Engineer: The target is acylphosphatase from Petrotoga mobilis: MVCKRWILYGRVQGVGLRHFLRVHGVRLQLEGYVRNLPDGSVEVVAQGEKEKVLKLKTIILQGNGFSRLEDVQEEDFPIGNYGSFHIEY

The starting design is a 94-residue minibinder: SFEEIIMQLLSIVDELWDQLPEVTLEDVEELFEIFRRAKNRGESLEALLEKLIAFIEKVAEEDGLSKEALEELKRRIRRVISKNPDFEEPLKKQ

Computed backbone of the complex, before any changes:
């Protein structure tokens, strides 16, 4: 059980990225959330089995075909009760 | 460009989904497939518009979007497409 936080920079808002990541996060049976931040970046928190969290990271780095990722900040994040992977507003 | 139009349309739908509490995983996948095919296959803007409007109508019915909000969304989508010079040129073929 690991938890990671990513902050995604680039053309990442307004391109359906949050909903794309929700599909993958739910199917990987991860806990956590994705949300738009006021500075135009996207925050992703994912908790679950290490291999599945790494898979979501790979999906984030690949993008949805319409996003353009320019920078990623990653950090370990506290284990907690995040619920099923969802979009936070 | 065609890609810029796709980006503008994605932005409109992304805003719509923020207002709809019941968007399903299947609906999200369907939308991305519509846009992916348009981008990769070079489908006409008319084909993209038709598929997108049908998709939006389906999602609106499922999630209870008001008729007024649905028609405004359709107008926004049509406006994006109509501003592209390449879209309106079926007259050149006649």
């Amino acid at each position: 059980m690991v938890c990671k936080r990513w902050i995604l920079y680039g053309r990442v808002q307004g391109v359906g990225l949050r909903h794309f990541l929700r599909v993958h996060g739910v199917r990987l049976q991860l806990e956590g959330y994705v949300r738009n931040l006021p500075d135009g970046s996207v925050e992703v928190v994912a908790q679950g089995e290490k291999e599945k969290v790494l898979k979501l990271k790979t999906i984030i780095l690949q993008g949805n075909g319409f996003s353009r990722l320019e920078d990623v900040q990653e950090e370990d994040f506290p284990i907690g009760n995040y619920g099923s992977f969802h979009i936070e507003y | 460009s065609f890609e810029e139009i796709i980006m503008q349309l994605l932005s409109i739908v992304d805003e719509l989904w923020d207002q709809l509490p019941e968007v399903t995983l299947e609906d999200v996948e369907e939308l991305f497939e519509i846009f992916r095919r348009a981008k990769n296959r070079g489908e006409s803007l008319e084909a993209l518009l038709e598929k997108l409007i049908a998709f939006i109508e389906k999602v609106a019915e499922e999630d209870g979007l008001s008729k007024e909000a649905l028609e405004e969304l359709k107008r926004r989508i049509r406006r994006v497409i109509s501003k592209n010079p390449d879209f309106e040129e079926p007259l050149k073929k006649q």

Where do they meet?

Analyst: The site takes in a target helix, including Arg18, His19, Phe20, Arg22, Val23 and Arg27, and the loops at Gly14 to Gly16 and Asn64 to Phe66, along with Arg11 and Tyr89. The binder faces it with its first two helices and the loop between them. Every structure and change in binding here is computed, not measured.

Engineer: Tell me what the binder swap Lys39Arg does to affinity for the target.

Analyst: Raises it, in the prediction, so this mutant becomes the running best. Either residue, on the binder's second helix, hydrogen bonds to the backbone of target Gly65 and lies against target Phe66. Arginine's flat guanidinium group may suit that pairing of backbone and ring better. Elsewhere, binder Asp14 gains a hydrogen bond to the backbone of target Gly16.

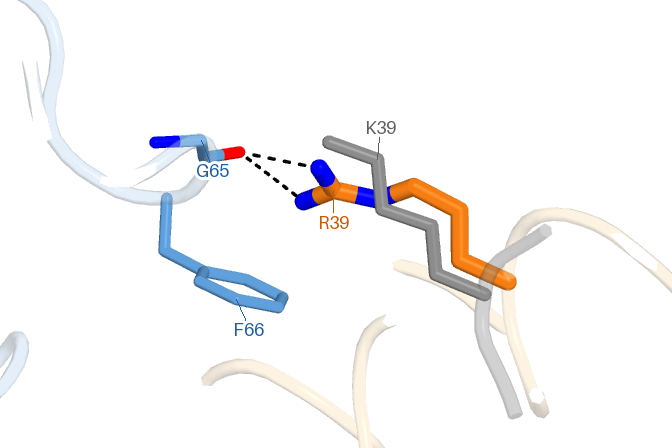
Lys39Arg beside target Gly65 and Phe66, with the old side chain gray, the new one orange and target residues blue. Only one of the repeated predictions is pictured each time, with dashes for its possible hydrogen bonds; the discussion ignores those that don't recur across predictions.

Engineer: Is the Asp14Pro mutant going to bind the target worse?

Analyst: Yes, far worse, as modelled. Asp14, on the binder's first helix, touches target Gly14, bonds to the Gly16 backbone and forms a salt bridge with target Arg18. With proline, no reliable binding arrangement emerges. Proline has neither the charge nor a backbone amide hydrogen, so it probably sacrifices the polar contacts and disturbs the helix too.

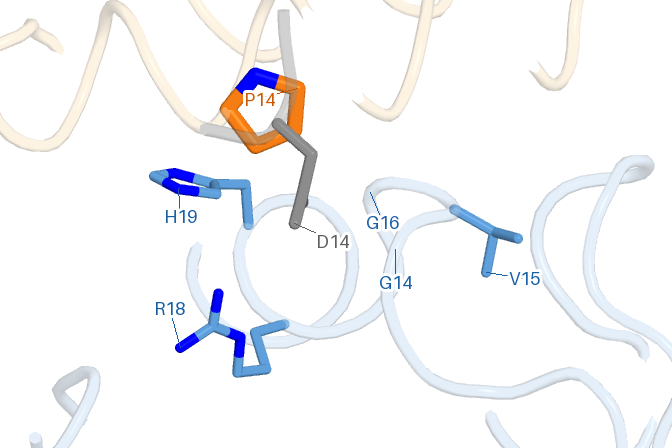
Asp14Pro with target Gly14, Gly16, Arg18 and His19.

Engineer: Is this binder improved by Met7Glu?

Analyst: It appears not; predicted binding worsens. Met7, on the first helix, rests against target Arg11, Val15 and Phe66. Glutamate forms a salt bridge with Arg11 but leaves the hydrophobic partners. Binder Ser11 gains a backbone hydrogen bond to target Gly14, while binder Asp14 loses its bond to target Gly16. The new charge pair seems not to repay the cost of placing a carboxylate beside a nonpolar patch.

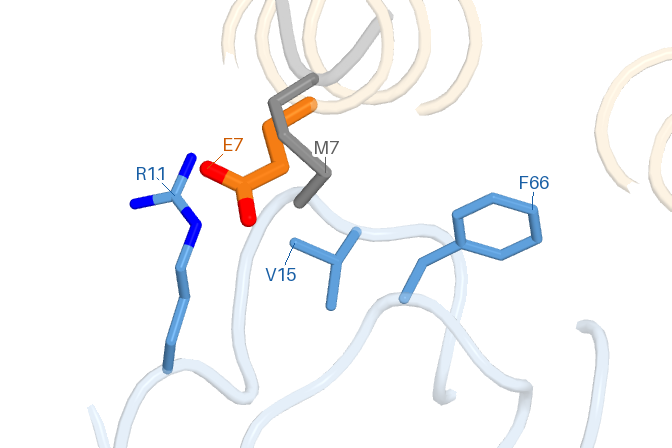
Met7Glu with target Arg11, Val15 and Phe66.

Engineer: Is Phe32His expected to increase the binder's affinity for the target?

Analyst: No; a decrease is expected. Phe32, on the second helix, nestles among target Gly16, Phe20, Asn64 and Phe66. Histidine keeps all but Gly16. The contacts of binder Leu25 and Val28 shift, and binder Glu29 loses its salt bridge to target Arg27. A smaller, more polar ring probably fills this largely nonpolar spot less well.

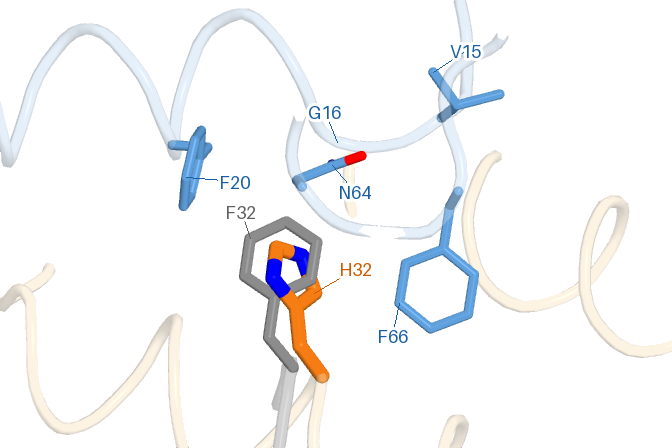
Phe32His with target Gly16, Phe20, Asn64 and Phe66.

Engineer: How does Phe32Tyr stack up against the running best on binding?

Analyst: Far behind it, by prediction. The mutant cannot be placed on the target with confidence, so there are no new contacts to read. Tyrosine only adds a hydroxyl, which suggests that the space by target Phe20 and Phe66 lacks either room or a hydrogen bond partner for it. Histidine's result also fits a preference for a nonpolar ring.

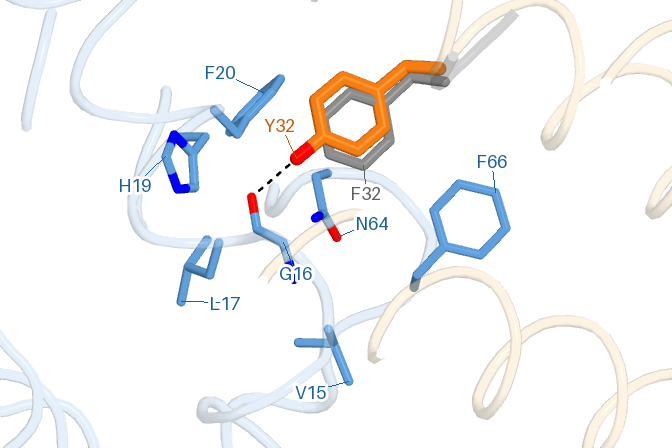
Phe32Tyr among target Val15, Gly16, Phe20, Asn64 and Phe66.

Engineer: I'm thinking about Phe35Trp for the binder. Worth it?

Analyst: Probably not; binding is predicted to fall sharply. Phe35, on the second helix, sits against target Phe66, which binder Ile6, Met7, Leu10, Phe32 and Arg39 also surround. Tryptophan yields no dependable complex. Its larger ring may not fit such a crowded cluster.

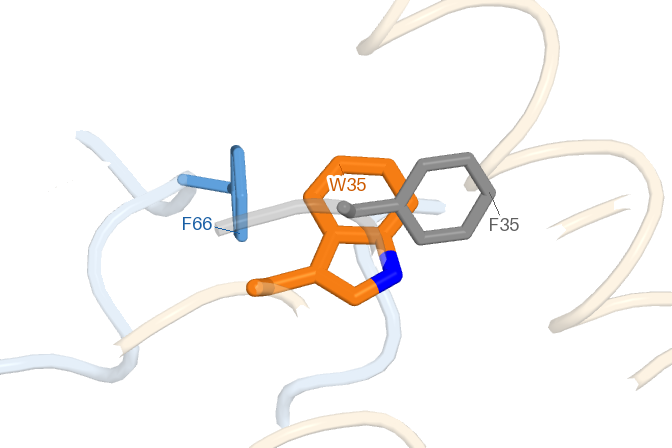
Phe35Trp beside target Phe66.

Engineer: Tell me what Arg36Lys does to affinity.

Analyst: Leaves it about unchanged, as computed. Arg36, on the second helix, only grazes target Asn64 and Phe66, whereas lysine settles against Phe66. The positive charge is retained and the closer contact brings no evident benefit, so the running best keeps arginine.

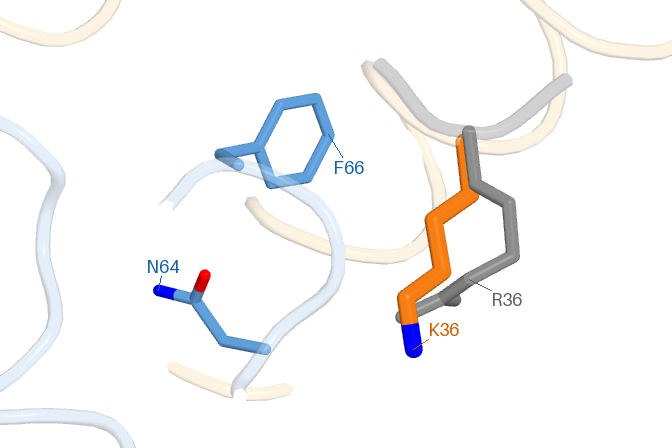
Arg36Lys with target Asn64 and Phe66.

Engineer: Is the Met7Val mutant going to bind worse?

Analyst: No, about equally, the prediction says. Valine keeps methionine's contact with target Arg11 but does not reach Val15 or Phe66, and binder Asp14 loses its bond to target Gly16. Glutamate lost those same contacts and fared worse, so its charge looks a likelier cause than the missing packing. Methionine stays.

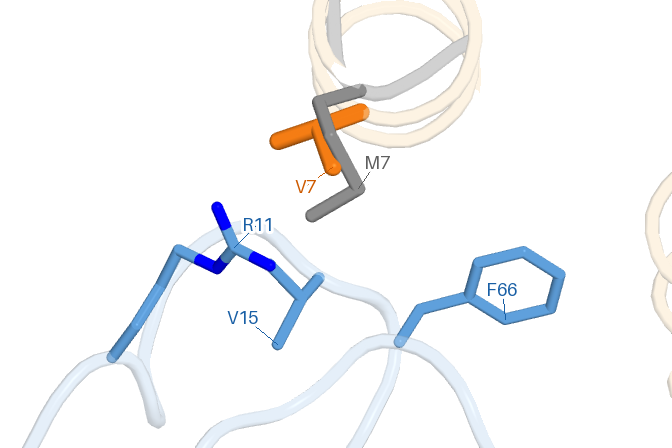
Met7Val with target Arg11, Val15 and Phe66.

Engineer: Is the binder improved by Asp14Glu?

Analyst: It appears not; modelled binding worsens. Glutamate preserves the salt bridge to target Arg18 and the bond to the Gly16 backbone, but leans on target Gly16 and His19 instead of Gly14. Binder Met7 loses touch with target Arg11, and binder Leu25 reaches target Arg27. The extra methylene may force a less comfortable fit against the loop, so length seems to matter as well as charge.

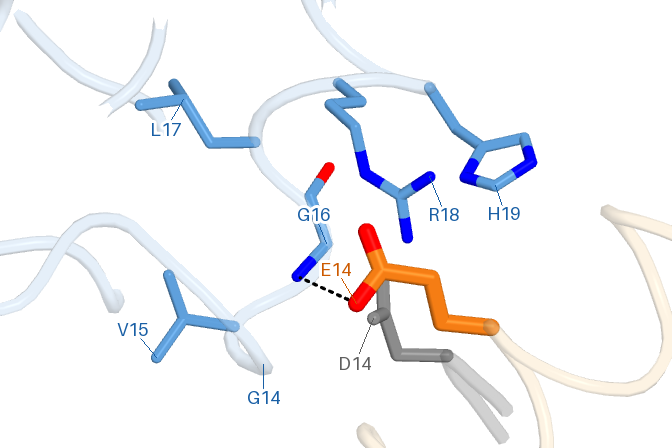
Asp14Glu with target Gly14, Gly16, Arg18 and His19.

Engineer: Is Asp18Glu expected to increase affinity?

Analyst: No; a decrease is expected. At this position on the first helix, both acids form a salt bridge with target Arg18 and rest against target Tyr89. The contacts don't explain the drop, though a longer, more flexible side chain may cost more to hold in place.

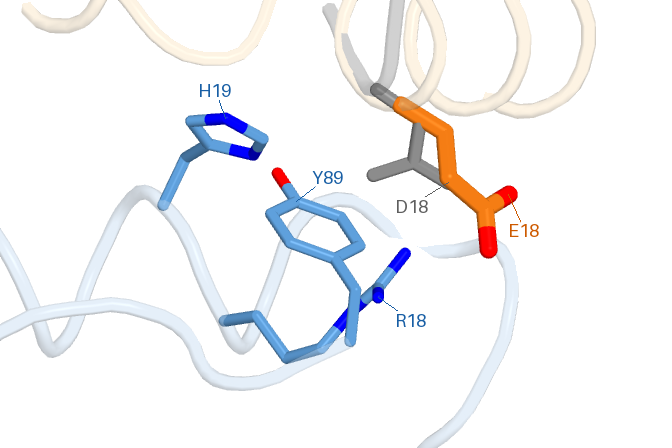
Asp18Glu with target Arg18, His19 and Tyr89.

Engineer: How does Leu31Ala stack up against the running best?

Analyst: Ahead of it on predicted binding, so Ala31 joins Arg39 in the running best. Neither leucine nor alanine at this second-helix position makes lasting contact with the target, and binder Ile6 actually loses its contact with target Phe66. A smaller side chain might let the binder's helices settle differently, but the contacts don't account for the gain.

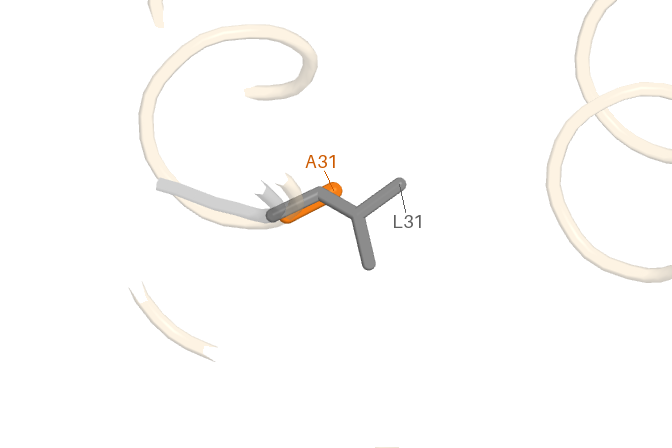
Leu31Ala on the binder, with no target residue close enough to be drawn.

Engineer: I'm thinking about Trp17Ser. Worth it?

Analyst: Probably not; a large fall in binding is predicted. Trp17, on the first helix, lies against target His19, and with serine the binder finds no convincing position. A small hydroxyl side chain cannot replace the broad indole surface, which may both cover the histidine and support the binder's own fold.

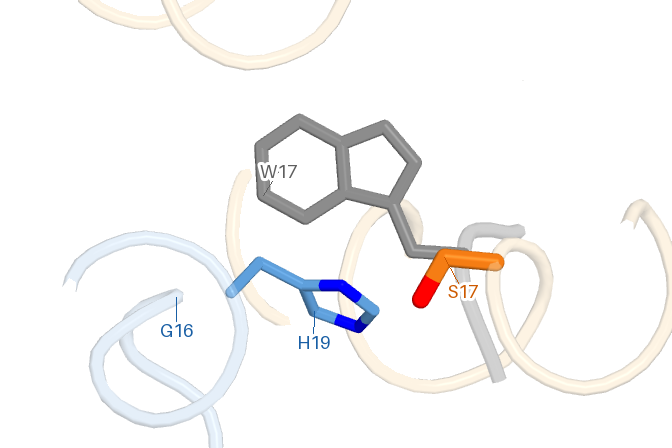
Trp17Ser with target Gly16 and His19.

Engineer: Tell me what Leu25Tyr does to affinity.

Analyst: Raises it greatly, in the prediction, and the swap is carried into the running best. Just before this swap, Leu25, near the start of the second helix, touches only target Val23. Tyrosine extends across target Val23, His24 and Arg27, and binder Ile6 regains target Phe66. The ring probably covers more of the target helix, while its hydroxyl can tolerate these polar neighbours.

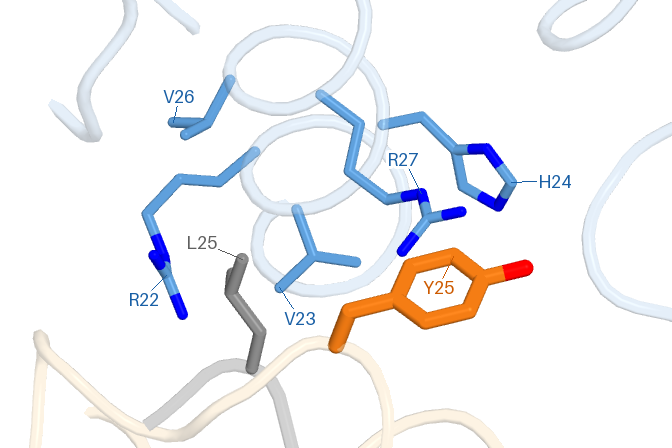
Leu25Tyr with target Val23, His24 and Arg27.

Engineer: Is the Phe35Leu mutant going to bind worse?

Analyst: Yes, it is predicted to bind much worse. Phenylalanine meets target Phe66 ring to ring, while leucine gives no trustworthy complex despite being hydrophobic. Since the larger tryptophan also fared badly, the position seems to need phenylalanine's particular size and flat shape.

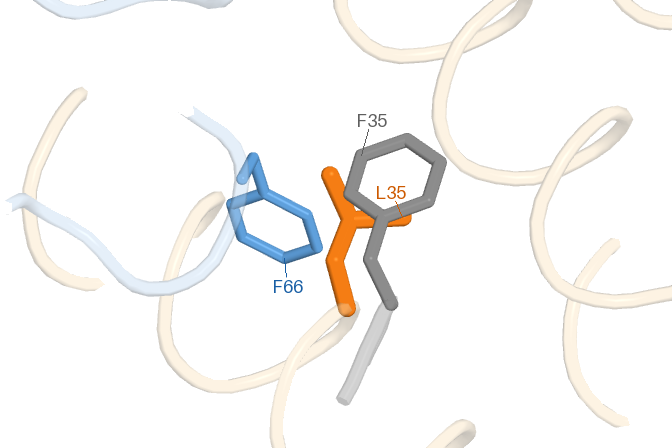
Phe35Leu beside target Phe66.

Engineer: Is the binder improved by Asp18Tyr?

Analyst: It appears not; computed binding worsens severely. In the running best, binder Asp18 forms a salt bridge with target Arg18, hydrogen bonds to target His19 and Tyr89, and rests against that tyrosine. The mutant has no well-defined placement. A bulky, neutral ring presumably cannot stand in for a compact carboxylate in this polar network.

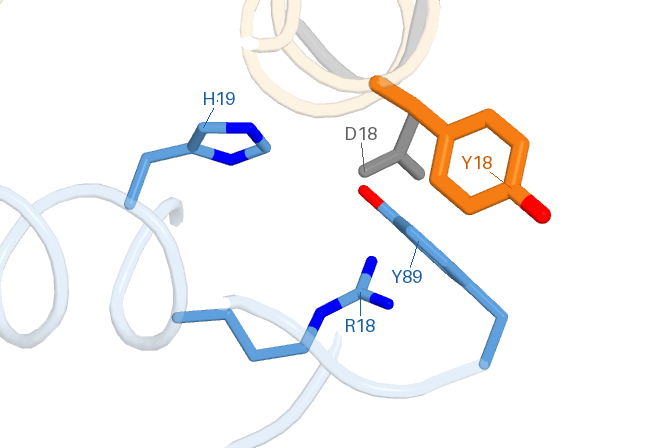
Asp18Tyr with target Arg18, His19 and Tyr89.

Engineer: With Ala31 and Tyr25 now in place, is Arg36Lys expected to increase affinity?

Analyst: No; a large decrease is expected. Arginine just brushes target Phe66 and lysine lies against it, much as before, so the contacts don't explain the loss. A swap that looks neutral in one version of a binder need not be neutral in another.

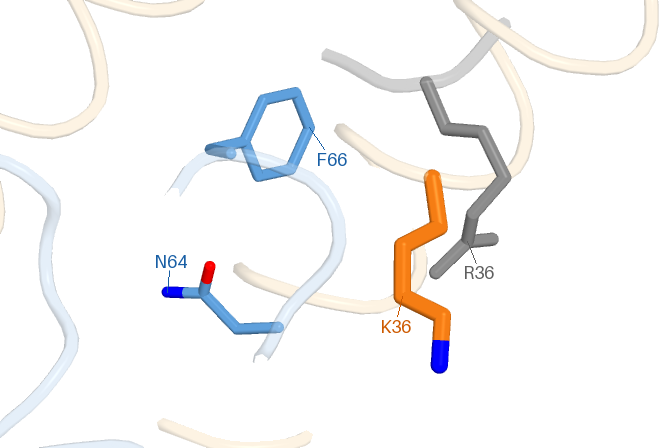
Arg36Lys near target Asn64 and Phe66.

Engineer: How does Glu22Gly stack up against the running best?

Analyst: Behind it, as modelled. Glu22, in the loop joining the binder's first two helices, has only glancing contact with target Arg22, and glycine makes no persistent contact. Losing a negative charge near that arginine may matter, or glycine may leave the loop too flexible.

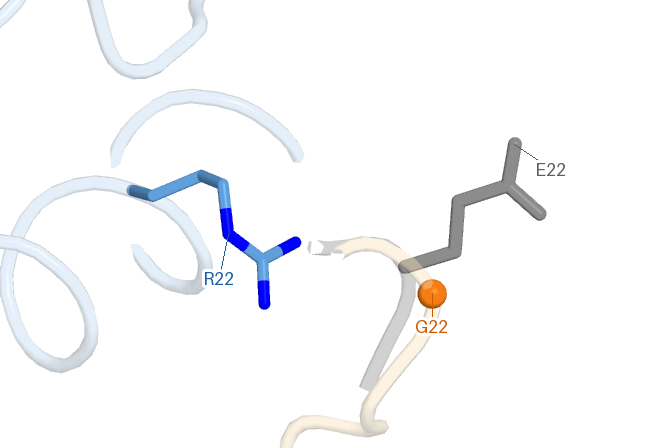
Glu22Gly beside target Arg22.

Engineer: I'm thinking about Val23Ile in that same binder loop. Worth it?

Analyst: Not for binding; little change is expected. Either residue hydrogen bonds to target Arg22 through its backbone, which is probably why a slightly larger side chain makes no real difference. The running best keeps valine.

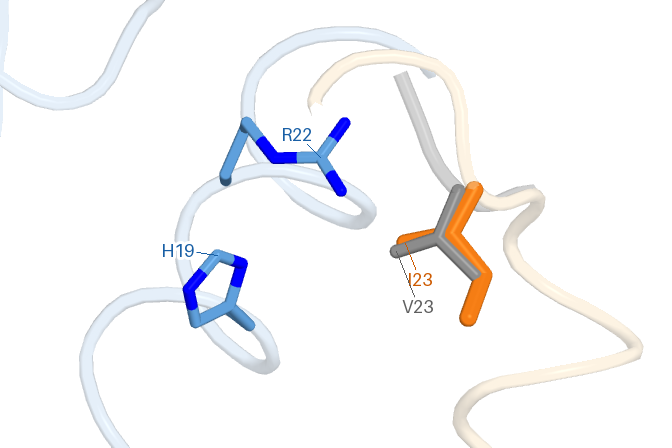
Binder Val23Ile with target His19 and Arg22.

Engineer: Tell me what Asp18Arg does to affinity.

Analyst: Lowers it steeply, by prediction. Aspartate ties together target Arg18, His19 and Tyr89, whereas the arginine mutant has no credible bound arrangement. It would put a positive charge beside the target's Arg18, probably turning attraction into repulsion. Together with glutamate and tyrosine, this points to a need for a short acid.

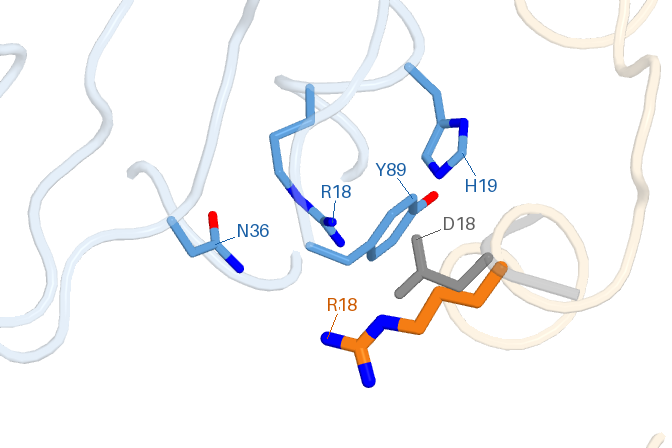
Asp18Arg laid onto the earlier design's pose, with target Arg18, His19, Asn36 and Tyr89.

Engineer: Which design comes out best overall?

Analyst: The one carrying Lys39Arg, Leu31Ala and Leu25Tyr. It is predicted to bind far better than the start, and its interface is modelled with confidence. Its sequence is: SFEEIIMQLLSIVDELWDQLPEVTYEDVEEAFEIFRRARNRGESLEALLEKLIAFIEKVAEEDGLSKEALEELKRRIRRVISKNPDFEEPLKKQ

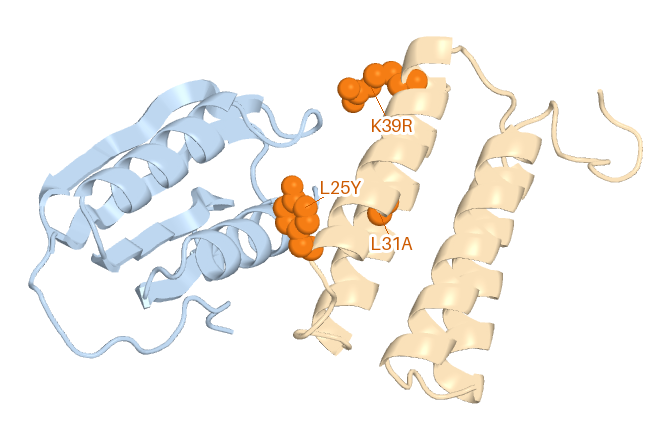
The whole final complex, with the target pale blue, the binder pale orange and the side chains that differ from the start as orange spheres.

Engineer: So what does this target want from a binder?

Analyst: The predictions favor a close-fitting cluster around target Phe66. That means phenylalanine at binder positions 32 and 35, with Ile6, Met7 and Leu10 alongside, and arginine at 39 reaching the backbone of target Gly65. They also favor short acids at binder positions 14 and 18 facing target Arg18, and tryptophan at 17 against target His19. Tyrosine at binder position 25 suits the target helix at Val23, His24 and Arg27, and alanine is preferred to leucine at 31, away from direct contact.

On the binder, the predictions argue against polar rings at 32, tryptophan or leucine at 35, lengthening or removing either acid, serine at 17, a negative charge at 7 and glycine at 22. Valine at 7 and isoleucine at 23 appear tolerated, but lysine at 36 shows that tolerance can vanish once other positions change, so arginine is the safer choice there.